Side-chain swaps in an antibody Fv against a HicB-like antitoxin

The site on the HicB-like antitoxin domain-containing protein of Cuspidothrix issatschenkoi posed a mixed chemical problem. Aromatic and aliphatic side chains lay among acidic ones across a helix, strands and loops, so a binder had to cover nonpolar surface without burying unpaired carboxylates. Every structure and binding outcome here was computed, and none was measured.

Target: MWDIISFFISKLTKLIKPSLEYYLNLQYLVTLYPDAEEGGYVAEIKDLPGCFTQGETLEEIMKNINEARELWIETAYEAGDNIPLPSEKDIINDPLAEFIGGV

Starting Fv: VH: QVQLQQSGAELVKPGASVKISCKASGVDLKYVSTNWVKQRPGKGLEWIGQIFPALDMKNYNGKFKGKATLTADKSSSTAYMQLSSLSSEDSAVYFCARARVVFGGGSFDYWGQGTSVTVSS VL: DIQMTQTTSSLSASLGDRVTISCRASQDVGNYLNWYQQKPDGTVKLLIYYTTKLQSGVPSRFSGSGSGTDYSLTISNLEQEDIATYFCQQNYLLRSTFGGGTKLEIK

Co-folded model of the target and the binder:
């Protein structure tokens, strides 16, 4: 009826699933957009589709985007959905690009 | 089953205010926002704004600032939209719609039945 | 302020046809592009989200495509129940806008 090897593979897959805390501690890049119409900022985490928020000051927007990130990750984790890993770099973090980047 | 039930039709005079309710039932979905959409007779859909109680977030289409006020009661899973200083331009069907933060990037996956507001003198 | 344009306001087709409805954004919307169906009785439902993803319970004859500023909804093997108005919507960066709609009629 069922394959005993498949049963054990399923068990192993469950045991190696990262914890919620693992995902909550990942560091994601945040992109900020000034909101010319309303003032303040809109923030996006591009690696987490639909993770947007707004705030009037830089302090407020960073607090708000962190809350949105946690909610996004918690929701996806509880649903068993894929949680994308952070992208590693943008061009600004390349040491060579910064050396040349006075361009 | 997720269902959005809106309050009934409203017939009101110019200058009045109305408050439309939108009650979610079925599964209590912790991580959703409520969006409001206007549709005038024979016209398209126009986004009014959203309220996301878990994030203490509201945002509005600039066209509706001062016209619409969004509130919510988390304990009853009910969202509200108040329309003030009504004029004939506000006669429309108003929808509430749910958006999830994760699936669909905030797409409106469940819609209420619509509430007709008629402003007549 | 992102404007969504559906240049075809009305479209006639025969049962069994393949129909494509177009939608253009005034700027890149990052694939945050959704499609909705409004039936003649006024009810609205989500068909496609994030450009290509099929909403649960929607027949597989519906599909979405596109990127950047140009997006399409395709209905293969058109059925009588597909008589409706179809709206595209962008929901990028918290500010949502809808296209003007495309009314689909069966000959």
């Amino acid at each position: 009826m069922w394959d005993i090897i498949s049963f054990f593979i399923s068990k192993l897959t469950k045991l190696i699933k990262p914890s919620l805390e693992y995902y909550l501690n990942l560091q994601y890049l945040v992109t900020l957009y000034p909101d010319a119409e309303e003032g303040g900022y809109v923030a996006e985490i591009k690696d987490l589709p639909g993770c947007f928020t707004q705030g009037e000051t830089l302090e407020e927007i960073m607090k708000n985007i962190n809350e949105a990130r946690e909610l996004w990750i918690e929701t996806a984790y509880e649903a068993g959905d894929n949680i994308p890993l952070p992208s590693e770099k943008d061009i600004i973090n390349d040491p060579l690009a910064e050396f040349i980047g006075g361009v | 089953q997720v269902q959005l039930q809106q309050s009934g039709a409203e017939l009101v005079k110019p200058g009045a205010s109305v408050k439309i309710s939108c009650k979610a039932s079925g599964v209590d979905l912790k991580y959703v926002s409520t969006n409001w959409v206007k549709q005038r007779p024979g016209k398209g859909l126009e986004w009014i704004g959203q309220i996301f109680p878990a994030l203490d977030m509201k945002n509005y289409n600039g066209k509706f600032k001062g016209k619409a006020t969004l509130t919510a009661d988390k304990s009853s899973s009910t969202a509200y939209m108040q329309l003030s200083s009504l004029s004939s331009e506000d006669s429309a069907v108003y929808f509430c719609a749910r958006a999830r933060v994760v699936f669909g990037g905030g797409s409106f996956d469940y819609w209420g039945q619509g509430t007709s507001v008629t402003v007549s003198s | 302020d992102i404007q969504m344009t559906q240049t075809t306001s009305s479209l006639s087709a025969s049962l069994g046809d393949r129909v494509t409805i177009s939608c253009r954004a005034s700027q890149d919307v990052g694939n945050y592009l959704n499609w909705y169906q409004q039936k003649p009785d006024g009810t609205v439902k989500l068909l496609i989200y994030y450009t290509t993803k099929l909403q649960s319970g929607v027949p597989s004859r519906f599909s979405g495509s596109g990127s950047g500023t140009d997006y399409s909804l395709t209905i293969s093997n058109l059925e009588q129940e597909d008589i409706a108005t179809y709206f595209c919507q962008q929901n990028y960066l918290l500010r949502s806008t809808f296209g003007g709609g495309t009314k689909l009629e069966i000959k």

Numbering is sequential along each chain. Binder residues are marked heavy or light, and unmarked residues are the target's. Each candidate was compared with the parent, the best design so far.

The first candidate was heavy N59M + light Y32P. Heavy Asn59 had grazed Gln54, while light Tyr32 had packed against Pro49, Gly50 and Phe52 and hydrogen-bonded to the Gly50 backbone. Against the parent, the prediction came out worse. Heavy Met59 rested on Gln54, but light Pro32 held no steady contact, and heavy Lys65 lost its salt bridge to Glu38. Proline offers neither an aromatic ring nor a hydroxyl, which probably contributed.

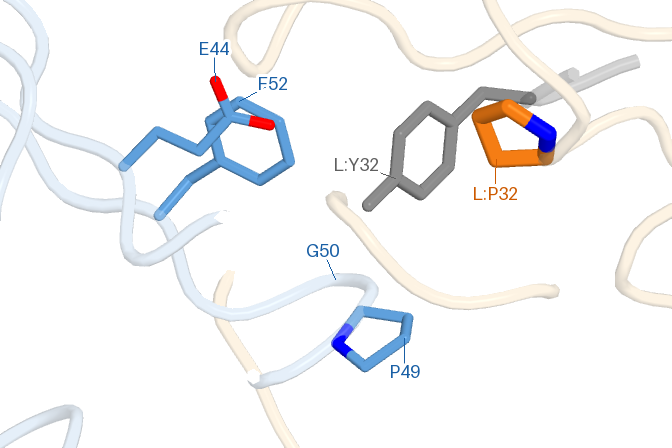
Light Y32P beside target Pro49, Gly50 and Phe52, with the old side chain gray, the new one orange and target residues blue. Throughout, dashed lines are the polar contacts of just the one model drawn; the description keeps to bonds found in a majority of the models.

Next came heavy K58S + light L94F. The heavy Lys58 backbone had hydrogen-bonded to Gln54, and light Leu94 had lain against Phe52, Thr53 and Gln54. The swaps were predicted to weaken binding. Heavy Ser58 had no stable contact, and light Phe94 moved over to Tyr33, Pro34, Asp35 and Val42. Contacts changed elsewhere too, suggesting that the larger ring had shifted the pose.

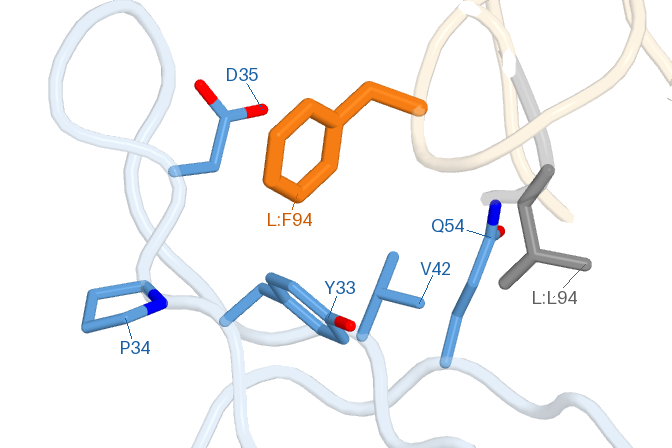
Light L94F near target Tyr33, Pro34, Asp35 and Val42, with the old binder laid onto the new pose.

In heavy Y31Q + heavy M57Q, the outgoing tyrosine had covered Leu71 and Thr75, and the methionine Thr53. The computed outcome was a gain, and this candidate became the parent. Heavy Gln31 kept Thr75 and hydrogen-bonded to Glu78, while heavy Gln57 hydrogen-bonded to Thr53. Amides seemed to suit these polar partners, though neither swap was tested alone.

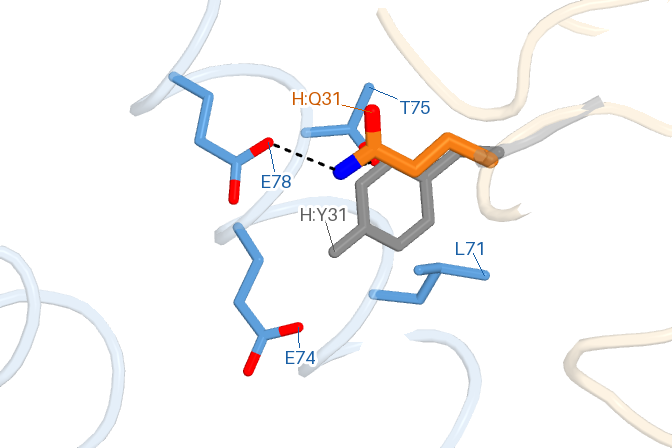
Heavy Y31Q with target Leu71, Glu74, Thr75 and Glu78.

Heavy K58R + heavy F103E + light Y32D followed. In the new parent, heavy Lys58 only brushed Gln54, heavy Phe103 sat on Pro49, and light Tyr32 retained its original contacts. Carrying these swaps, the binder was expected to attach less firmly. Heavy Arg58 stayed marginal, heavy Glu103 scarcely reached Pro49 and Trp72, and light Asp32 found no steady partner. Carboxylates were probably poor substitutes for rings on this nonpolar patch.

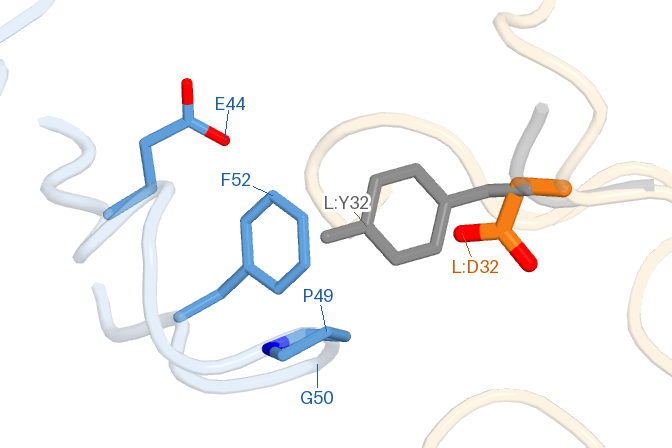
Light Y32D with target Glu44, Pro49, Gly50 and Phe52.

Heavy K30R + heavy F103P replaced a lysine that skimmed Leu71 and the phenylalanine on Pro49. By prediction it was likely a wash, and the parent stayed. Heavy Arg30 made only glancing contacts, and heavy Pro103 packed against Trp72. One nonpolar contact had apparently been traded for another.

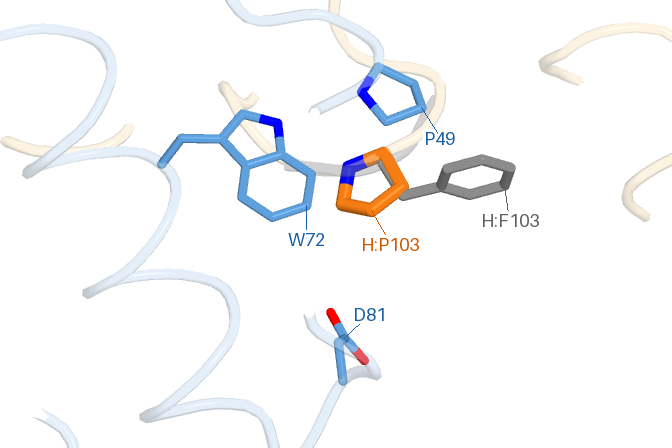
Heavy F103P with target Pro49, Trp72 and Asp81.

Heavy L55V + heavy Q57Y + heavy N59L changed CDR-H2. The leucine had touched Glu67, Ala68 and Leu71, the glutamine had hydrogen-bonded to Thr53, and the asparagine had grazed Gln54. Relative to the parent, the modelled result was far worse. Heavy Val55 reached only Leu71, heavy Tyr57 lost the hydrogen bond, and heavy Leu59 had no lasting contact. Light Tyr92 also let go of Glu44 and Phe52. Shorter reach and lost polar pairing plausibly added up.

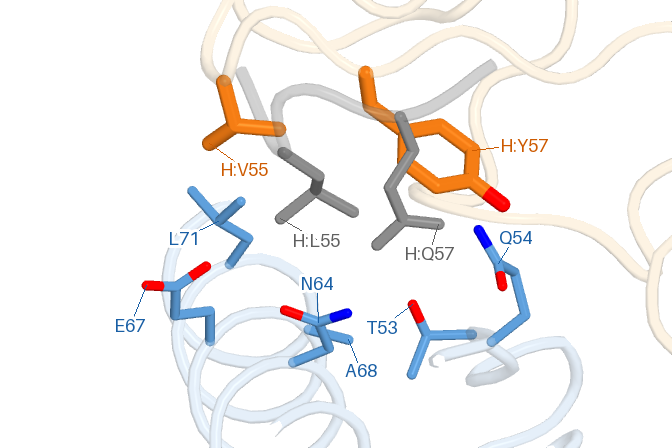
Heavy L55V + heavy Q57Y with target Thr53, Glu67, Ala68 and Leu71.

The next candidate was heavy F103M + light N91D + light L93I. Heavy Phe103 had rested on Pro49, light Asn91 had brushed Phe52, and light Leu93 had nestled among Tyr33, Val42, Glu44 and Phe52. The swaps made predicted binding far worse. No reliable pose emerged, so contacts could not explain the result. An added acid facing an acidic target, or altered branching at light 93, remained guesses.

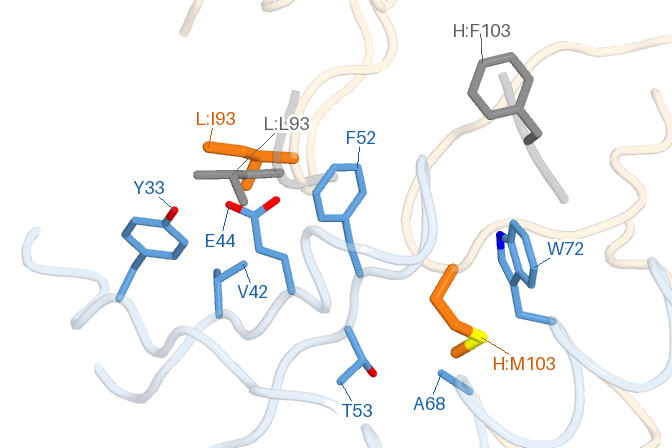
Light L93I + heavy F103M with target Tyr33, Val42, Phe52 and Trp72.

Heavy V101Y + light Y32L came next. Heavy Val101 had packed against Leu71, Trp72 and Thr75, its backbone hydrogen-bonding to Trp72, and light Tyr32 had held Pro49, Gly50 and Phe52. Compared with the parent, the computed outcome was a loss. Heavy Tyr101 spanned Cys51, Ala68, Leu71 and Trp72. Light Leu32 kept Gly50 and Phe52 but gave up Pro49 and the backbone hydrogen bond, which looked the likelier cost.

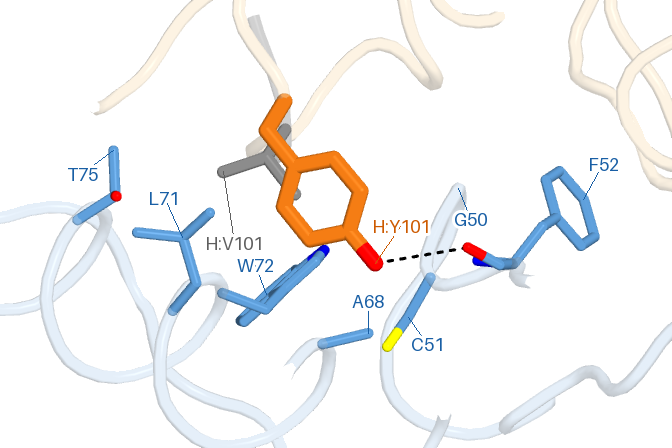
Heavy V101Y with target Cys51, Ala68, Leu71 and Trp72.

Heavy V101Y + heavy V102G + heavy F103W changed CDR-H3. Heavy Val101 had touched Leu71, Trp72 and Thr75, heavy Val102 Thr75 and Ala76, and heavy Phe103 Pro49. With these swaps the binder was expected to attach more firmly, and all were carried forward. Heavy Tyr101 packed against Leu71 and Trp72 and hydrogen-bonded to the Ala68 backbone, while the heavy Gly102 backbone bonded to Trp72. Heavy Trp103 covered Pro49, Trp72, Asp81 and Pro84 and hydrogen-bonded to the Asn82 backbone. Large rings bearing donors probably suited this mix of nonpolar surface and exposed backbone, with glycine perhaps giving them room.

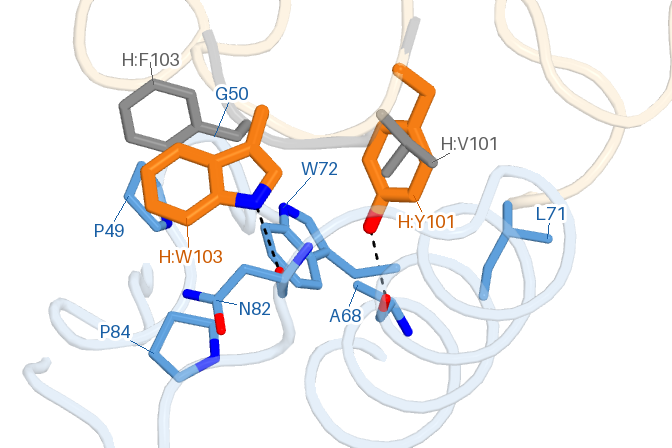
Heavy V101Y + heavy F103W with target Pro49, Ala68, Trp72, Asn82 and Pro84.

In heavy A54G + heavy G105L, the alanine had scarcely met Leu71, and the glycine had skimmed Pro49 and Gly50. The pair was predicted to be an improvement and joined the parent. Heavy Gly54 remained peripheral, heavy Leu105 packed against Pro49, and heavy Lys30 settled onto Leu71. Added nonpolar contact was a reasonable explanation, though the credit could not be divided.

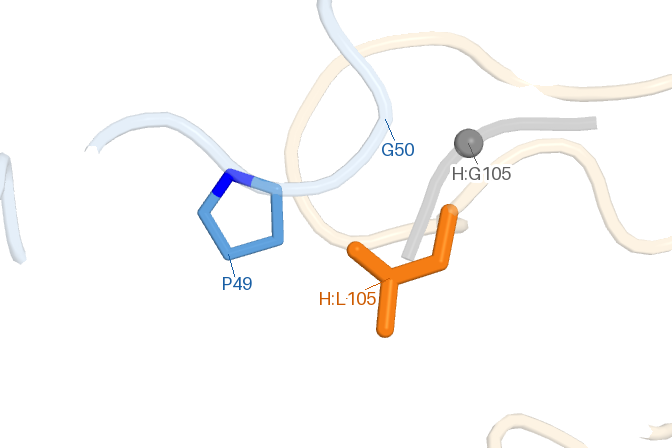
Heavy G105L with target Pro49 and Gly50.

Heavy L105Y + light Y92D + light R95G followed. Heavy Leu105 had covered Pro49. Light Tyr92 had hydrogen-bonded to Tyr33 and Glu44 while lying on Phe52, and light Arg95 had formed a salt bridge with Asp35. Against the parent, the prediction was far worse. There was no trustworthy pose to inspect, but removing a cation and adding an acid near target carboxylates was plausibly unfavorable.

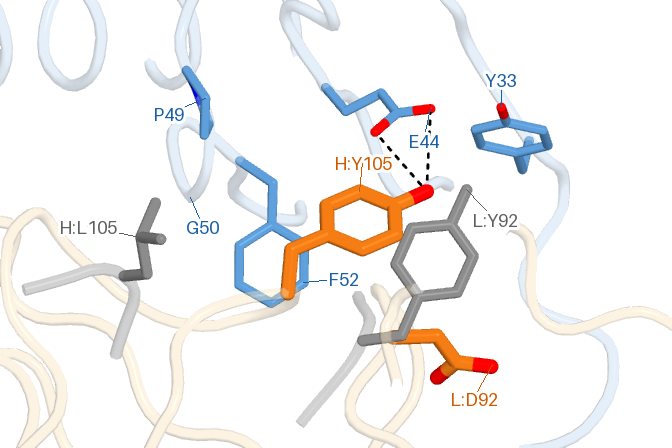
Light Y92D + heavy L105Y with target Tyr33, Glu44, Pro49 and Phe52.

Then came heavy K30G + light Y32K + light L94V. Heavy Lys30 had touched Leu71 and paired with Glu74, light Tyr32 had held Pro49, Gly50 and Phe52, and light Leu94 had lain along Phe52 to Gln54. These swaps made modelled binding far worse. The pose was too uncertain to assign contacts or blame, although each swap removed a side chain engaged in the parent.

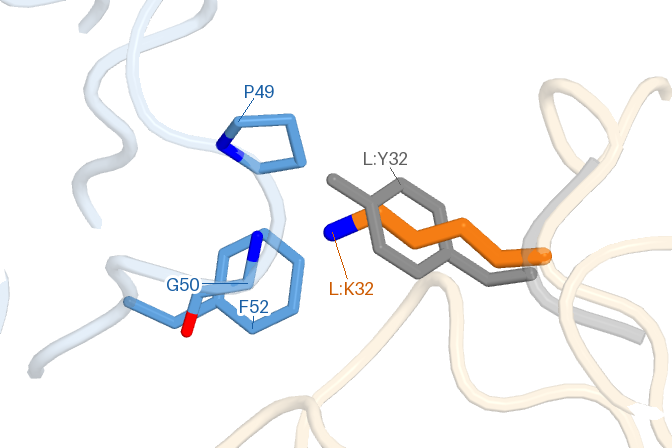
Light Y32K near target Pro49, Gly50 and Phe52, with the variant laid onto the parent's pose.

Heavy L55G + light L93Q replaced two leucines, the heavy one on Ala68 and Leu71 and the light one among Tyr33, Val42, Glu44 and Phe52. The predicted outcome was a large loss relative to the parent. No dependable pose resulted, so lost hydrophobic packing was only an inference from the parent's structure.

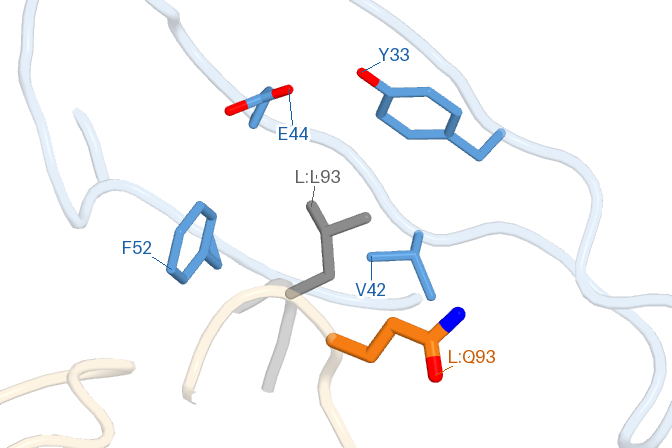
Light L93Q near target Tyr33, Val42, Glu44 and Phe52, with the variant laid onto the parent's pose.

In heavy G54Y + heavy Y101I + light Y92H, the glycine had grazed Leu71. Heavy Tyr101 had covered Cys51, Ala68, Leu71 and Trp72 and bonded to the Ala68 backbone, and light Tyr92 had bonded to Tyr33 and Glu44. The binder was expected to attach far less firmly. Heavy Tyr54 found no steady contact, heavy Ile101 touched Leu71, Trp72 and Thr75, and light His92 kept only Phe52. Losing the hydrogen bonds of both tyrosines probably mattered.

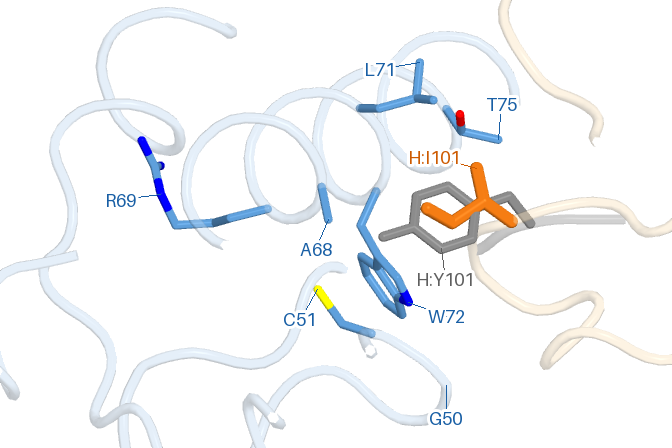
Heavy Y101I with target Cys51, Ala68, Leu71, Trp72 and Thr75.

Heavy Y101L + light N91L + light L94F replaced the tyrosine bonded to Ala68, the asparagine brushing Phe52, and the leucine along Phe52 to Gln54. It was predicted to be a large setback. Heavy Leu101 kept only Leu71 and Trp72, light Leu91 remained marginal, and light Phe94 added Val42 to the old contacts. The missing reach and hydroxyl at heavy 101 were a likely cost, though extra bulk at light 94 may have contributed.

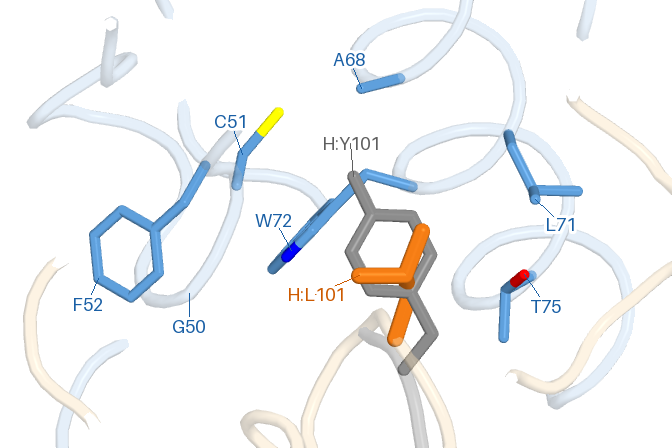
Heavy Y101L with target Cys51, Ala68, Leu71 and Trp72.

The best design carried heavy Y31Q + A54G + M57Q + V101Y + V102G + F103W + G105L, with the light chain unchanged. It was predicted to bind far better than the start, and its modelled interface was confident.

Final Fv: VH: QVQLQQSGAELVKPGASVKISCKASGVDLKQVSTNWVKQRPGKGLEWIGQIFPGLDQKNYNGKFKGKATLTADKSSSTAYMQLSSLSSEDSAVYFCARARYGWGLGSFDYWGQGTSVTVSS VL: DIQMTQTTSSLSASLGDRVTISCRASQDVGNYLNWYQQKPDGTVKLLIYYTTKLQSGVPSRFSGSGSGTDYSLTISNLEQEDIATYFCQQNYLLRSTFGGGTKLEIK

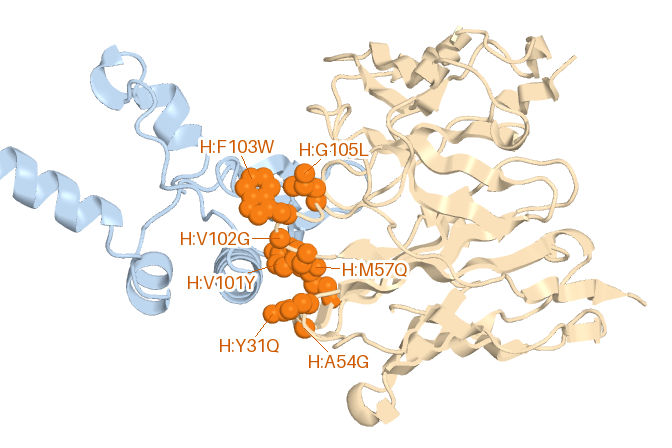
The final complex, with the target pale blue, the binder pale orange and side chains that differ from the start as orange spheres.

Because swaps always came in groups, preferences at single positions remained inferences. In the heavy chain, the predictions favored aromatics able to hydrogen-bond to target backbone, Tyr101 and Trp103, with glycine between them and Leu105 on the target's Pro49. They also favored heavy Leu55 on the helix, glutamines at heavy 31 and 57 facing Glu78 and Thr53, and heavy Lys30 beside Glu74. Around Phe52, they favored light Tyr32 and light Tyr92 for both packing and hydrogen bonds, leucines at light 93 and 94, and light Arg95 opposite Asp35. They disfavored candidates that replaced those tyrosines, shortened or reshaped the packing leucines, or brought new acids to this already acidic site.